# A nanobody interface with GTP cyclohydrolase

## The starting interface

The starting design was a nanobody (VHH) that lay across strands and neighboring helices of a GTP cyclohydrolase from Thermoactinomycetaceae. All structures and outcomes here were computed, not measured.

Target sequence: MFLAILHYLLTAEEVAKHRQAHRDYLDTCYRKKQLIASGPMVPPTGGLILFRVKKREEVEQIIEQDPFFKNGVAEYQVMEFDAVKSDPEFRAMFLDE

Starting nanobody, numbered sequentially along the chain: QVQLQESGGGLVQPGGSLRLSCAASGRTFNSNSMSWFRQAPGKEREFVATARPVNGRTFYADSVQGRFTVSRDNAKNTVYLQMNSLKPEDTAVYYCAILVFGPGGSADLYWGQGTQVTVSS

Folding the sequences together gives this model.
Amino acid sequence: MFLAILHYLLTAEEVAKHRQAHRDYLDTCYRKKQLIASGPMVPPTGGLILFRVKKREEVEQIIEQDPFFKNGVAEYQVMEFDAVKSDPEFRAMFLDE
Amino acid sequence: QVQLQESGGGLVQPGGSLRLSCAASGRTFNSNSMSWFRQAPGKEREFVATARPVNGRTFYADSVQGRFTVSRDNAKNTVYLQMNSLKPEDTAVYYCAILVFGPGGSADLYWGQGTQVTVSS
């Protein structure tokens, strides 16, 4: 599975200018069944995206089209982990095919 | 301690070219994106270009696409910005930036001191 940590590079004011475009873009990704969950950190120094796609190259392609990436608002740290344990219903929905 | 030093700024006529350099020290950055930002007087700092390590790809703000080229020399721990077809609106202080990842998903953002680019007739 892939998790991206978004680290904001610009001020909160600059982040806010791009937030709606970012959210609209993620809505398109959710409609394509590419994402599992996403949201701002607490405190909001950045965000998290949990990916449904299973290939790193697909993750990178999604990131590169994000308005936050294209406008230099955030840098993305992509981490891969092996979900050796999971809730059975979560596994059936997101990890099986 | 990470330190970044930009150089190569100056005064140039519209349509001219400049090449900026950013030398990074304190460690190697082969696995980090190296990015350029700029700040014009009275404006917010804005993204210019980034050179990603993972796929070797480069990305540009729309305002500079096709005119600027970012590149990196990992042996010299240096990122470059080739600026062609310069316009008065490119006048700004140019900064390089590196985000260094730490444990637990933490990160530290480092900026250089900046180099002035002035495009004027």

CDR3 packed against target H7, L9, E75 and Q77, while CDR1 hydrogen-bonded to E75. CDR2 faced the helical residues E60, E64 and F69. In the binder's framework, F37 and F47 covered target L9, L10, N71 and G72, and E44 sat near the like charges of target E13 and E14. Each design was compared with the best one so far, called the reference.

## Contacts of the CDR loops

The first design combined S33I and R52F. S33 had hydrogen-bonded to target E75, while R52 formed salt bridges with target E60 and E64 and touched F69. The pair was predicted to be strongly unfavorable for binding. No reliable pose emerged, plausibly because hydrophobic side chains cannot satisfy these carboxylates.

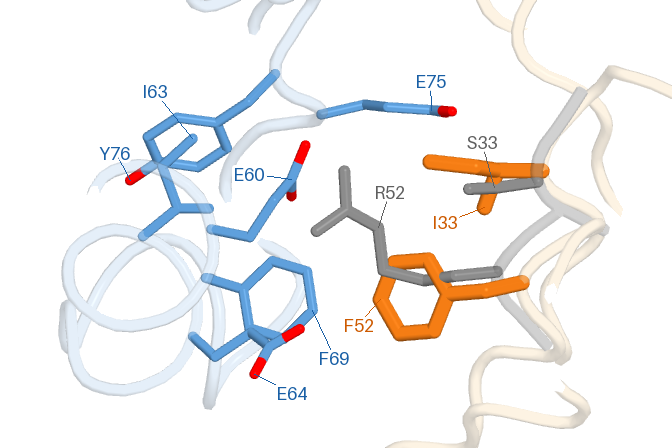
S33I and R52F overlaid on the reference pose, with old side chains gray, new ones orange and target residues, including E60, E64 and E75, blue. In every panel, a dashed line is a polar contact in that particular model; a bond that most other predictions lack is treated as absent in the text.

V54S changed a residue without a steady contact, and A107P one resting against target H7. Predicted binding was greatly impaired. S54 hydrogen-bonded to target E60 and P107 still met H7, so the contacts did not explain the loss.

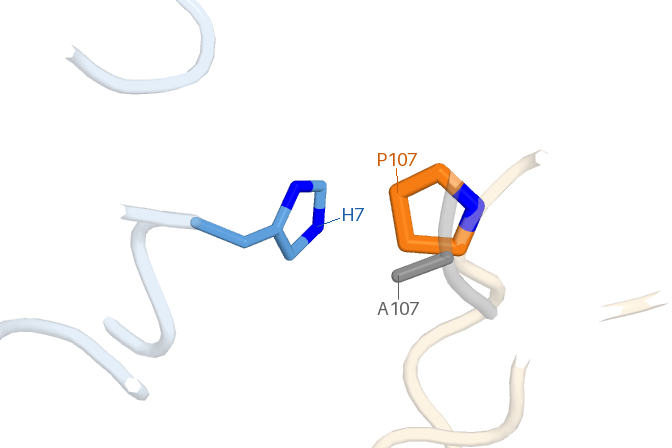
A107P beside target H7.

F101L replaced a ring lying against target H7 and Q77, and G105N a glycine that grazed both and I5. The predicted effect was much weaker binding. The binder could not be placed confidently; lost aromatic packing or reduced loop flexibility may have been responsible.

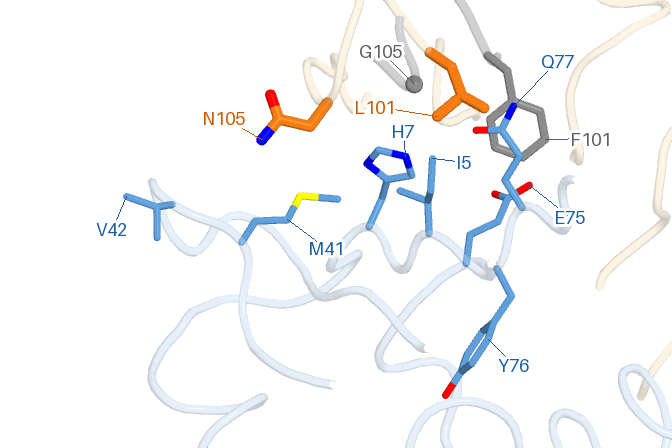
F101L and G105N near target I5, H7 and Q77.

N55I and S106Y altered peripheral positions: N55 had no lasting partner, and S106 only brushed target H7. Computed binding fell relative to the reference. Neither replacement gained a contact, and the cause remained unclear.

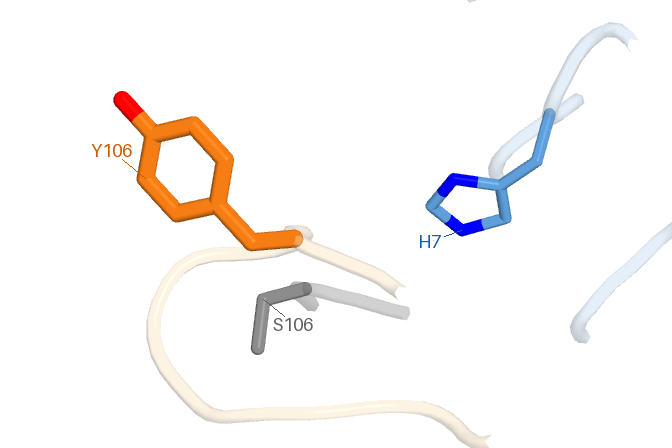
S106Y beside target H7.

G105D changed the glycine skirting target I5, H7 and Q77, and L109P a leucine against target L9. The replacements were modelled as highly unfavorable for binding, with no dependable pose. Proline may have distorted the end of CDR3 while removing a hydrophobic contact.

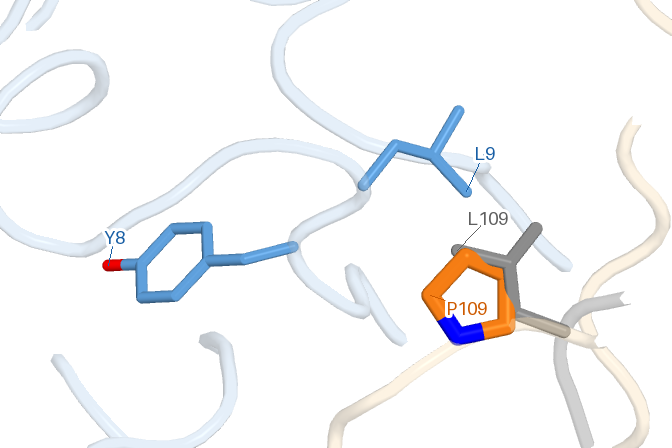
L109P near target Y8 and L9.

S33D replaced the serine bonded to target E75, and F59R the ring against target E64 and F69. Binding was predicted to be severely impaired. The pose was uncertain, although an aspartate beside E75 would be expected to repel it.

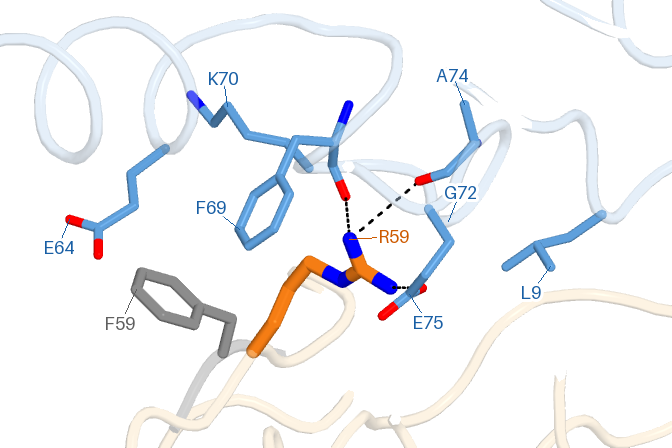
F59R near target E64, F69 and K70.

## The acidic helix and the strand surface

R52S and F101I changed the arginine paired with target E60 and E64 and the ring on target H7 and Q77. Expected binding became far weaker, and no convincing complex formed. Serine probably lacked both the reach and the charge to engage the glutamates.

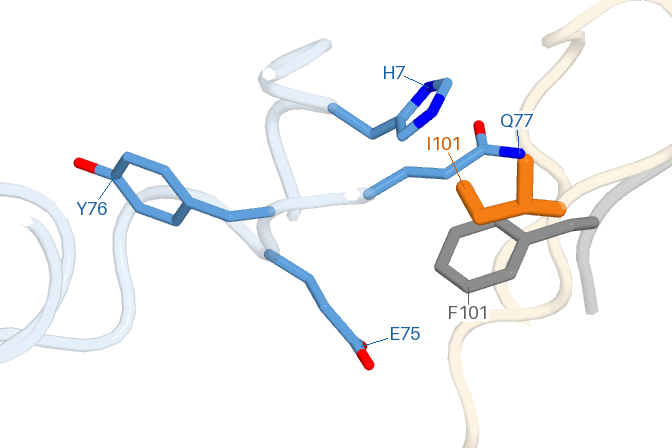
F101I overlaid on the reference pose near target H7 and Q77.

L99F and F101E altered neighbors on target H7, with L99 also touching L9 and E75, and F101 touching Q77. Predicted binding dropped far below the reference, leaving the pose unresolved. Crowding at position 99 or an added negative charge near target E75 could have contributed.

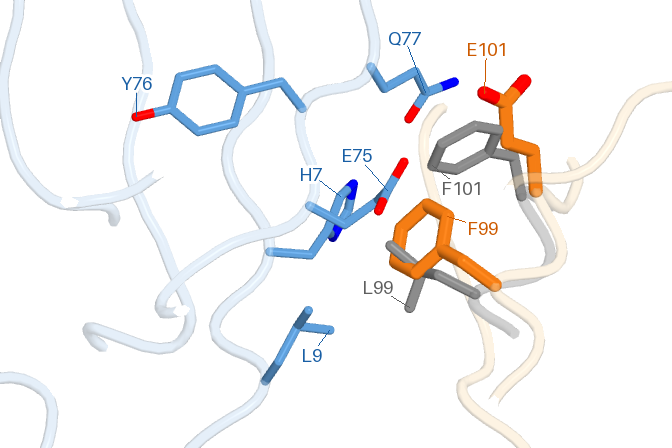
L99F and F101E near target H7, L9, E75 and Q77.

R57V replaced an arginine paired with target E64, and L99Y the leucine among target H7, L9 and E75. The combination was computed to be very unfavorable for binding. No trustworthy placement was found. Valine cannot form a salt bridge, and tyrosine may have been too bulky for the leucine's site.

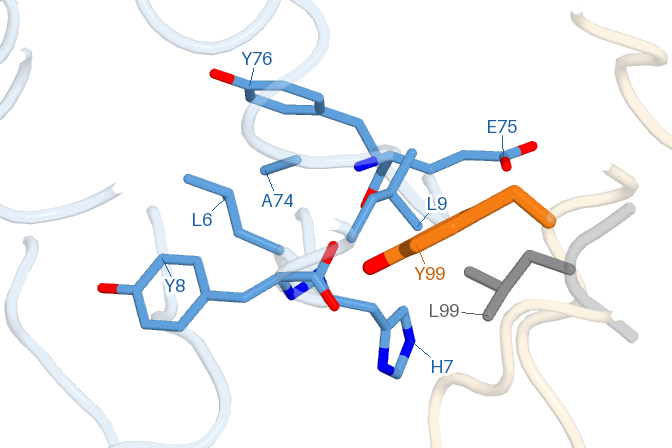
L99Y overlaid on the reference pose near target H7, L9 and E75.

F59Y added a hydroxyl to the ring on target E64 and F69, and G105A a methyl to the glycine near target I5, H7 and Q77. Modelled binding was impaired. Y59 kept its packing and hydrogen-bonded to E64, while A105 met I5, so the contacts offered no reason for the decline.

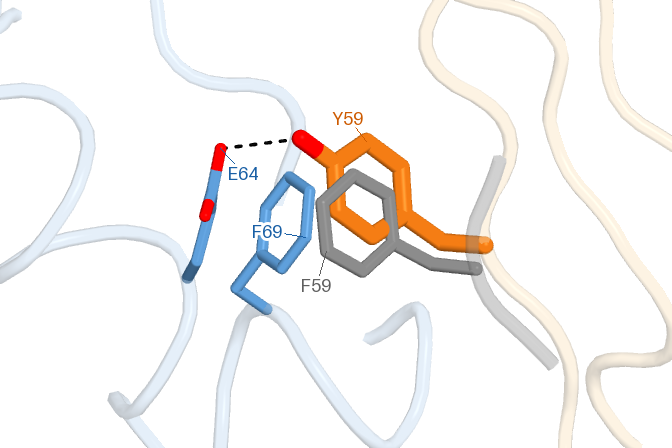
F59Y beside target E64 and F69.

R52L changed the arginine bridging target E60 and E64, and A107D the alanine on target H7. The computed result was much weaker binding, without a well-defined pose. Removing a positive charge and adding a negative one probably suited this acidic surface poorly.

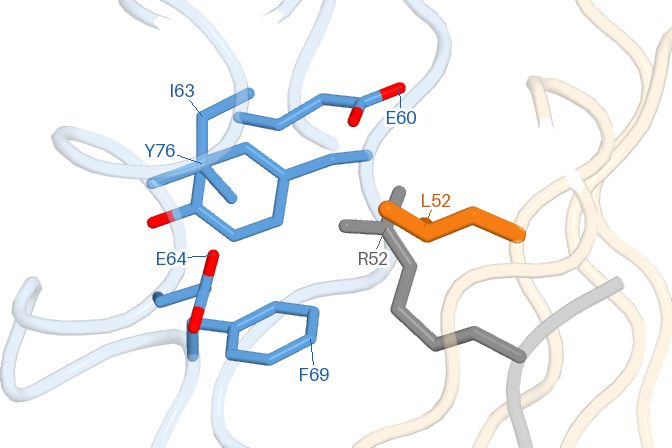
R52L near target E60, E64 and F69.

F59M replaced the ring on target E64 and F69, and L99G the leucine on target H7, L9 and E75. Computed binding fell steeply against the reference. The binder's position was uncertain, but glycine would presumably leave a gap over L9.

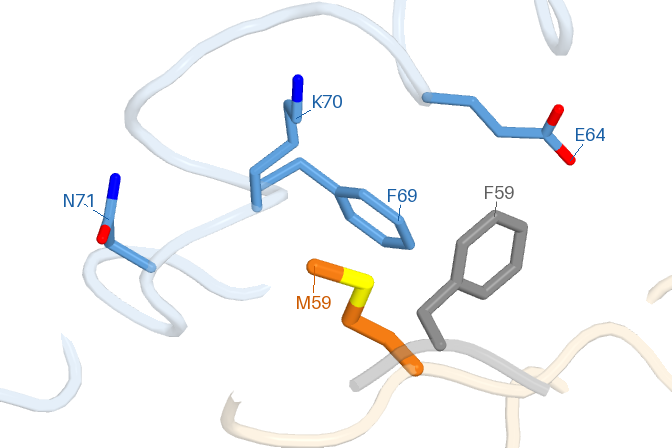
F59M near target E64 and F69.

R57N, at a salt bridge to target E64, was combined with F101I, at the contact with target H7 and Q77. This was predicted to be strongly unfavorable for binding and gave no credible pose. The loss of charge, of the flat ring, or of both may have mattered.

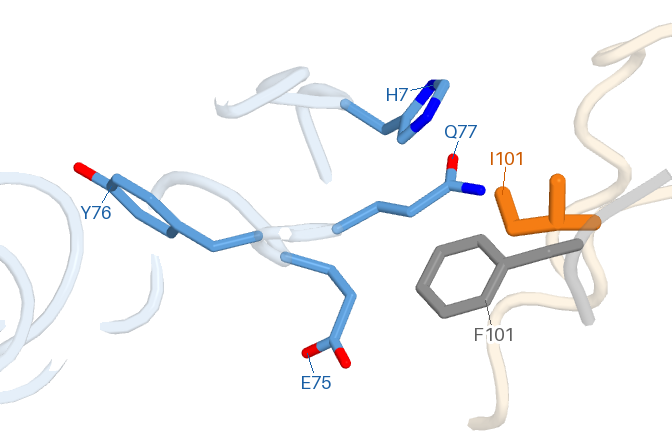
F101I near target H7, E75 and Q77.

## Around target H7, F69 and E75

F59S and F101Y changed the rings resting on target E64 and F69 and on target H7 and Q77, respectively. Predicted binding was greatly impaired. Y101 retained its packing and hydrogen-bonded to target E75, whereas S59 touched only F69. Reduced coverage of the helix may have outweighed the new bond.

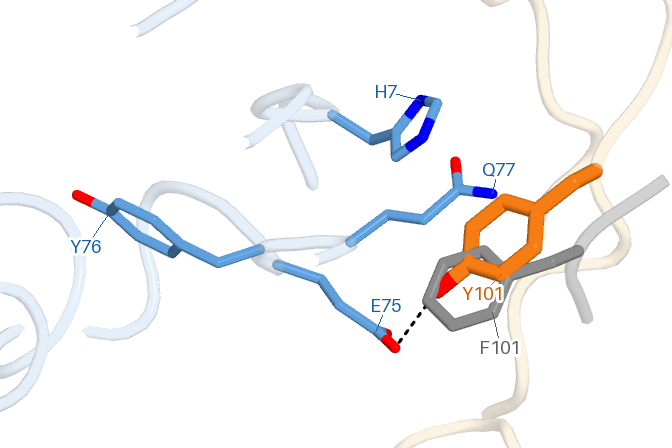
F101Y near target H7, E75 and Q77.

R52M replaced the partner of target E60 and E64, and L109F the leucine on target L9. Binding was expected to become far weaker, and no pose was reliable. Every design lacking R52 fared similarly, suggesting a need for its charge, although it was never replaced alone.

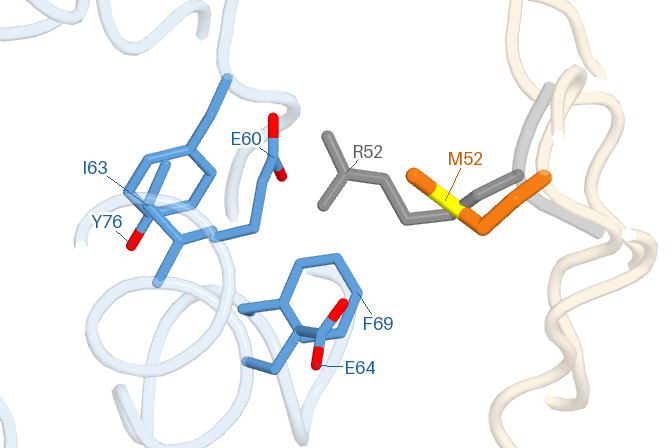
R52M overlaid on the reference pose near target E60, E64 and F69.

S33G removed the side chain at a position bonded to target E75, and F101Y extended the ring on target H7 and Q77. Predicted binding rose, and this design became the reference. Both the G33 backbone and Y101 hydrogen-bonded to E75, with ring packing preserved. Binder E44 exchanged its like-charge neighbors for a salt bridge with target K17, binder R52 bonded to the backbone of target Y76, and binder T50 met target F69. Tyrosine plausibly helped by adding a donor while keeping the ring, but its contribution was not isolated.

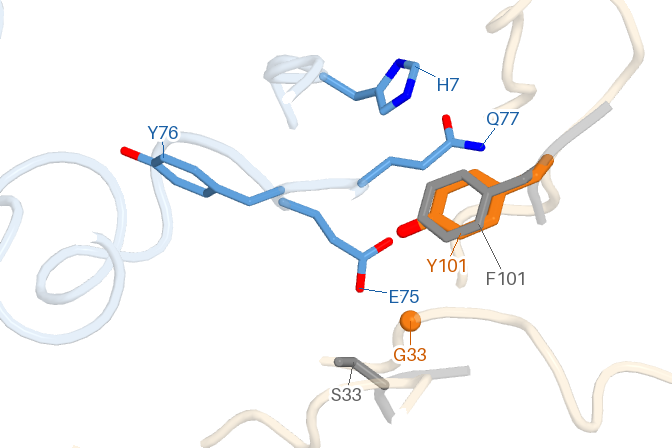
S33G and F101Y near target H7, E75 and Q77.

On this background, A107P changed the alanine against target H7, and D108S an aspartate without a steady partner. The pair was modelled as unfavorable for binding. P107 still touched H7 and binder W111 reached target L10, while binder T50 left target F69. These mixed shifts gave no clear explanation.

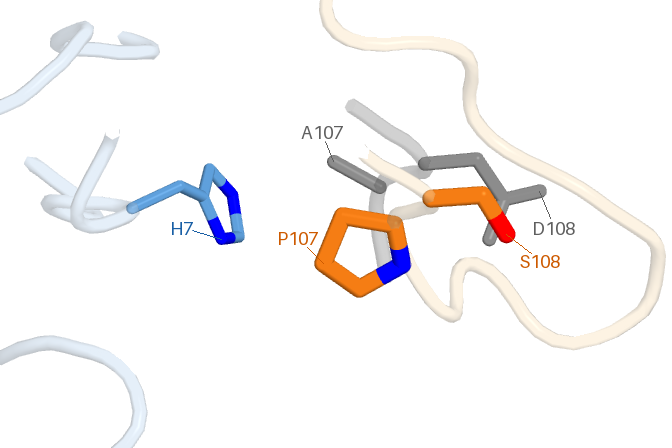
A107P and D108S near target H7.

P53W replaced a proline in marginal contact with target E75, and D108S again changed the unpartnered aspartate. Predicted binding improved, and both replacements were carried forward. Neither new residue contacted the target consistently. Instead, binder N32 bonded to the backbone of target Y76 and binder R52 paired with target E75, while the G33 bond and T50 packing disappeared. The benefit may have come indirectly, through loop shape.

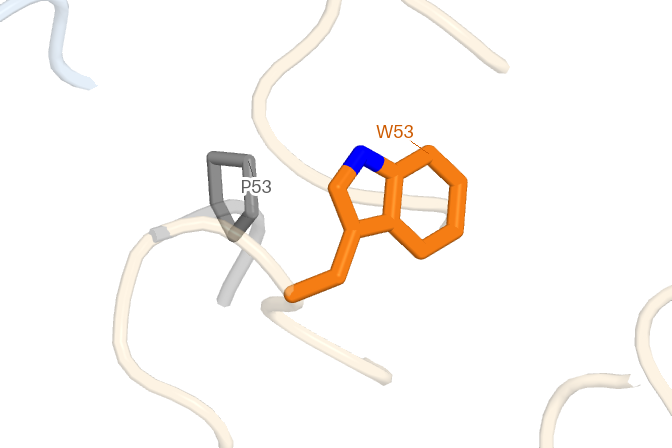
P53W with the previous binder overlaid on the new pose and no target residue close enough to draw.

N32L replaced the asparagine bonded to the backbone of target Y76, and A107P the alanine on target H7. The predicted effect was stronger binding, and both were retained. L32 lay against target E75 and Q77, and P107 stayed on H7. The added packing may have offset lost salt bridges (binder R52 to target E75, binder R57 to target E57) and the loss of binder L99's contact with H7.

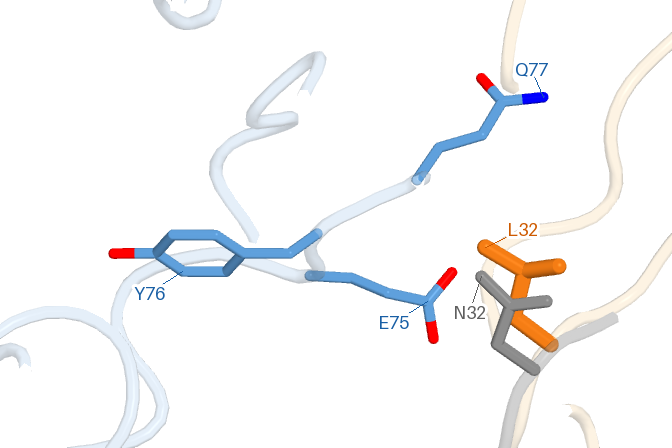
N32L beside target E75, Y76 and Q77.

## The whole interface

The last design was the best overall, with predicted binding far better than at the start. It carried N32L, S33G, P53W, F101Y, A107P and D108S.

Final sequence: QVQLQESGGGLVQPGGSLRLSCAASGRTFNSLGMSWFRQAPGKEREFVATARWVNGRTFYADSVQGRFTVSRDNAKNTVYLQMNSLKPEDTAVYYCAILVYGPGGSPSLYWGQGTQVTVSS

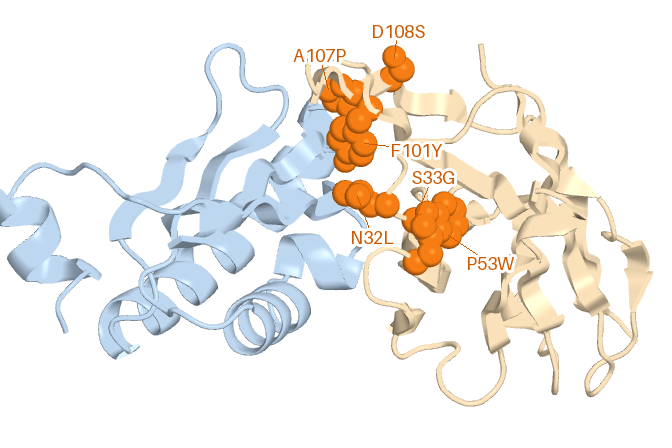
The final complex, with the target pale blue, the binder pale orange and side chains that differ from the start as orange spheres.

Against the target's acidic helix, the predictions favored long, positive side chains at binder positions 52 and 57, paired with E60 and E64, and phenylalanine at 59 over F69. On the strands, they favored tyrosine at 101, covering target H7 and bonding to E75, and leucine at 32 against E75 and Q77. Binder L99 and L109 covered target L9, and framework F37, F47 and W111 extended the packing over target L10, N71 and G72. Binder E44 and R45 complemented target K17 and E14.

Binder G33, W53, P107 and S108 were favored only in particular combinations; the last two also appeared in poorer designs. Because replacements came in pairs, individual preferences remained inferences. With that limit, the predictions favored avoiding neutral residues at 52 and 57, aromatics or glycine at 99, loss of the rings at 59 and 101, replacement of G105 or L109, and new acidic side chains near target H7 and E75.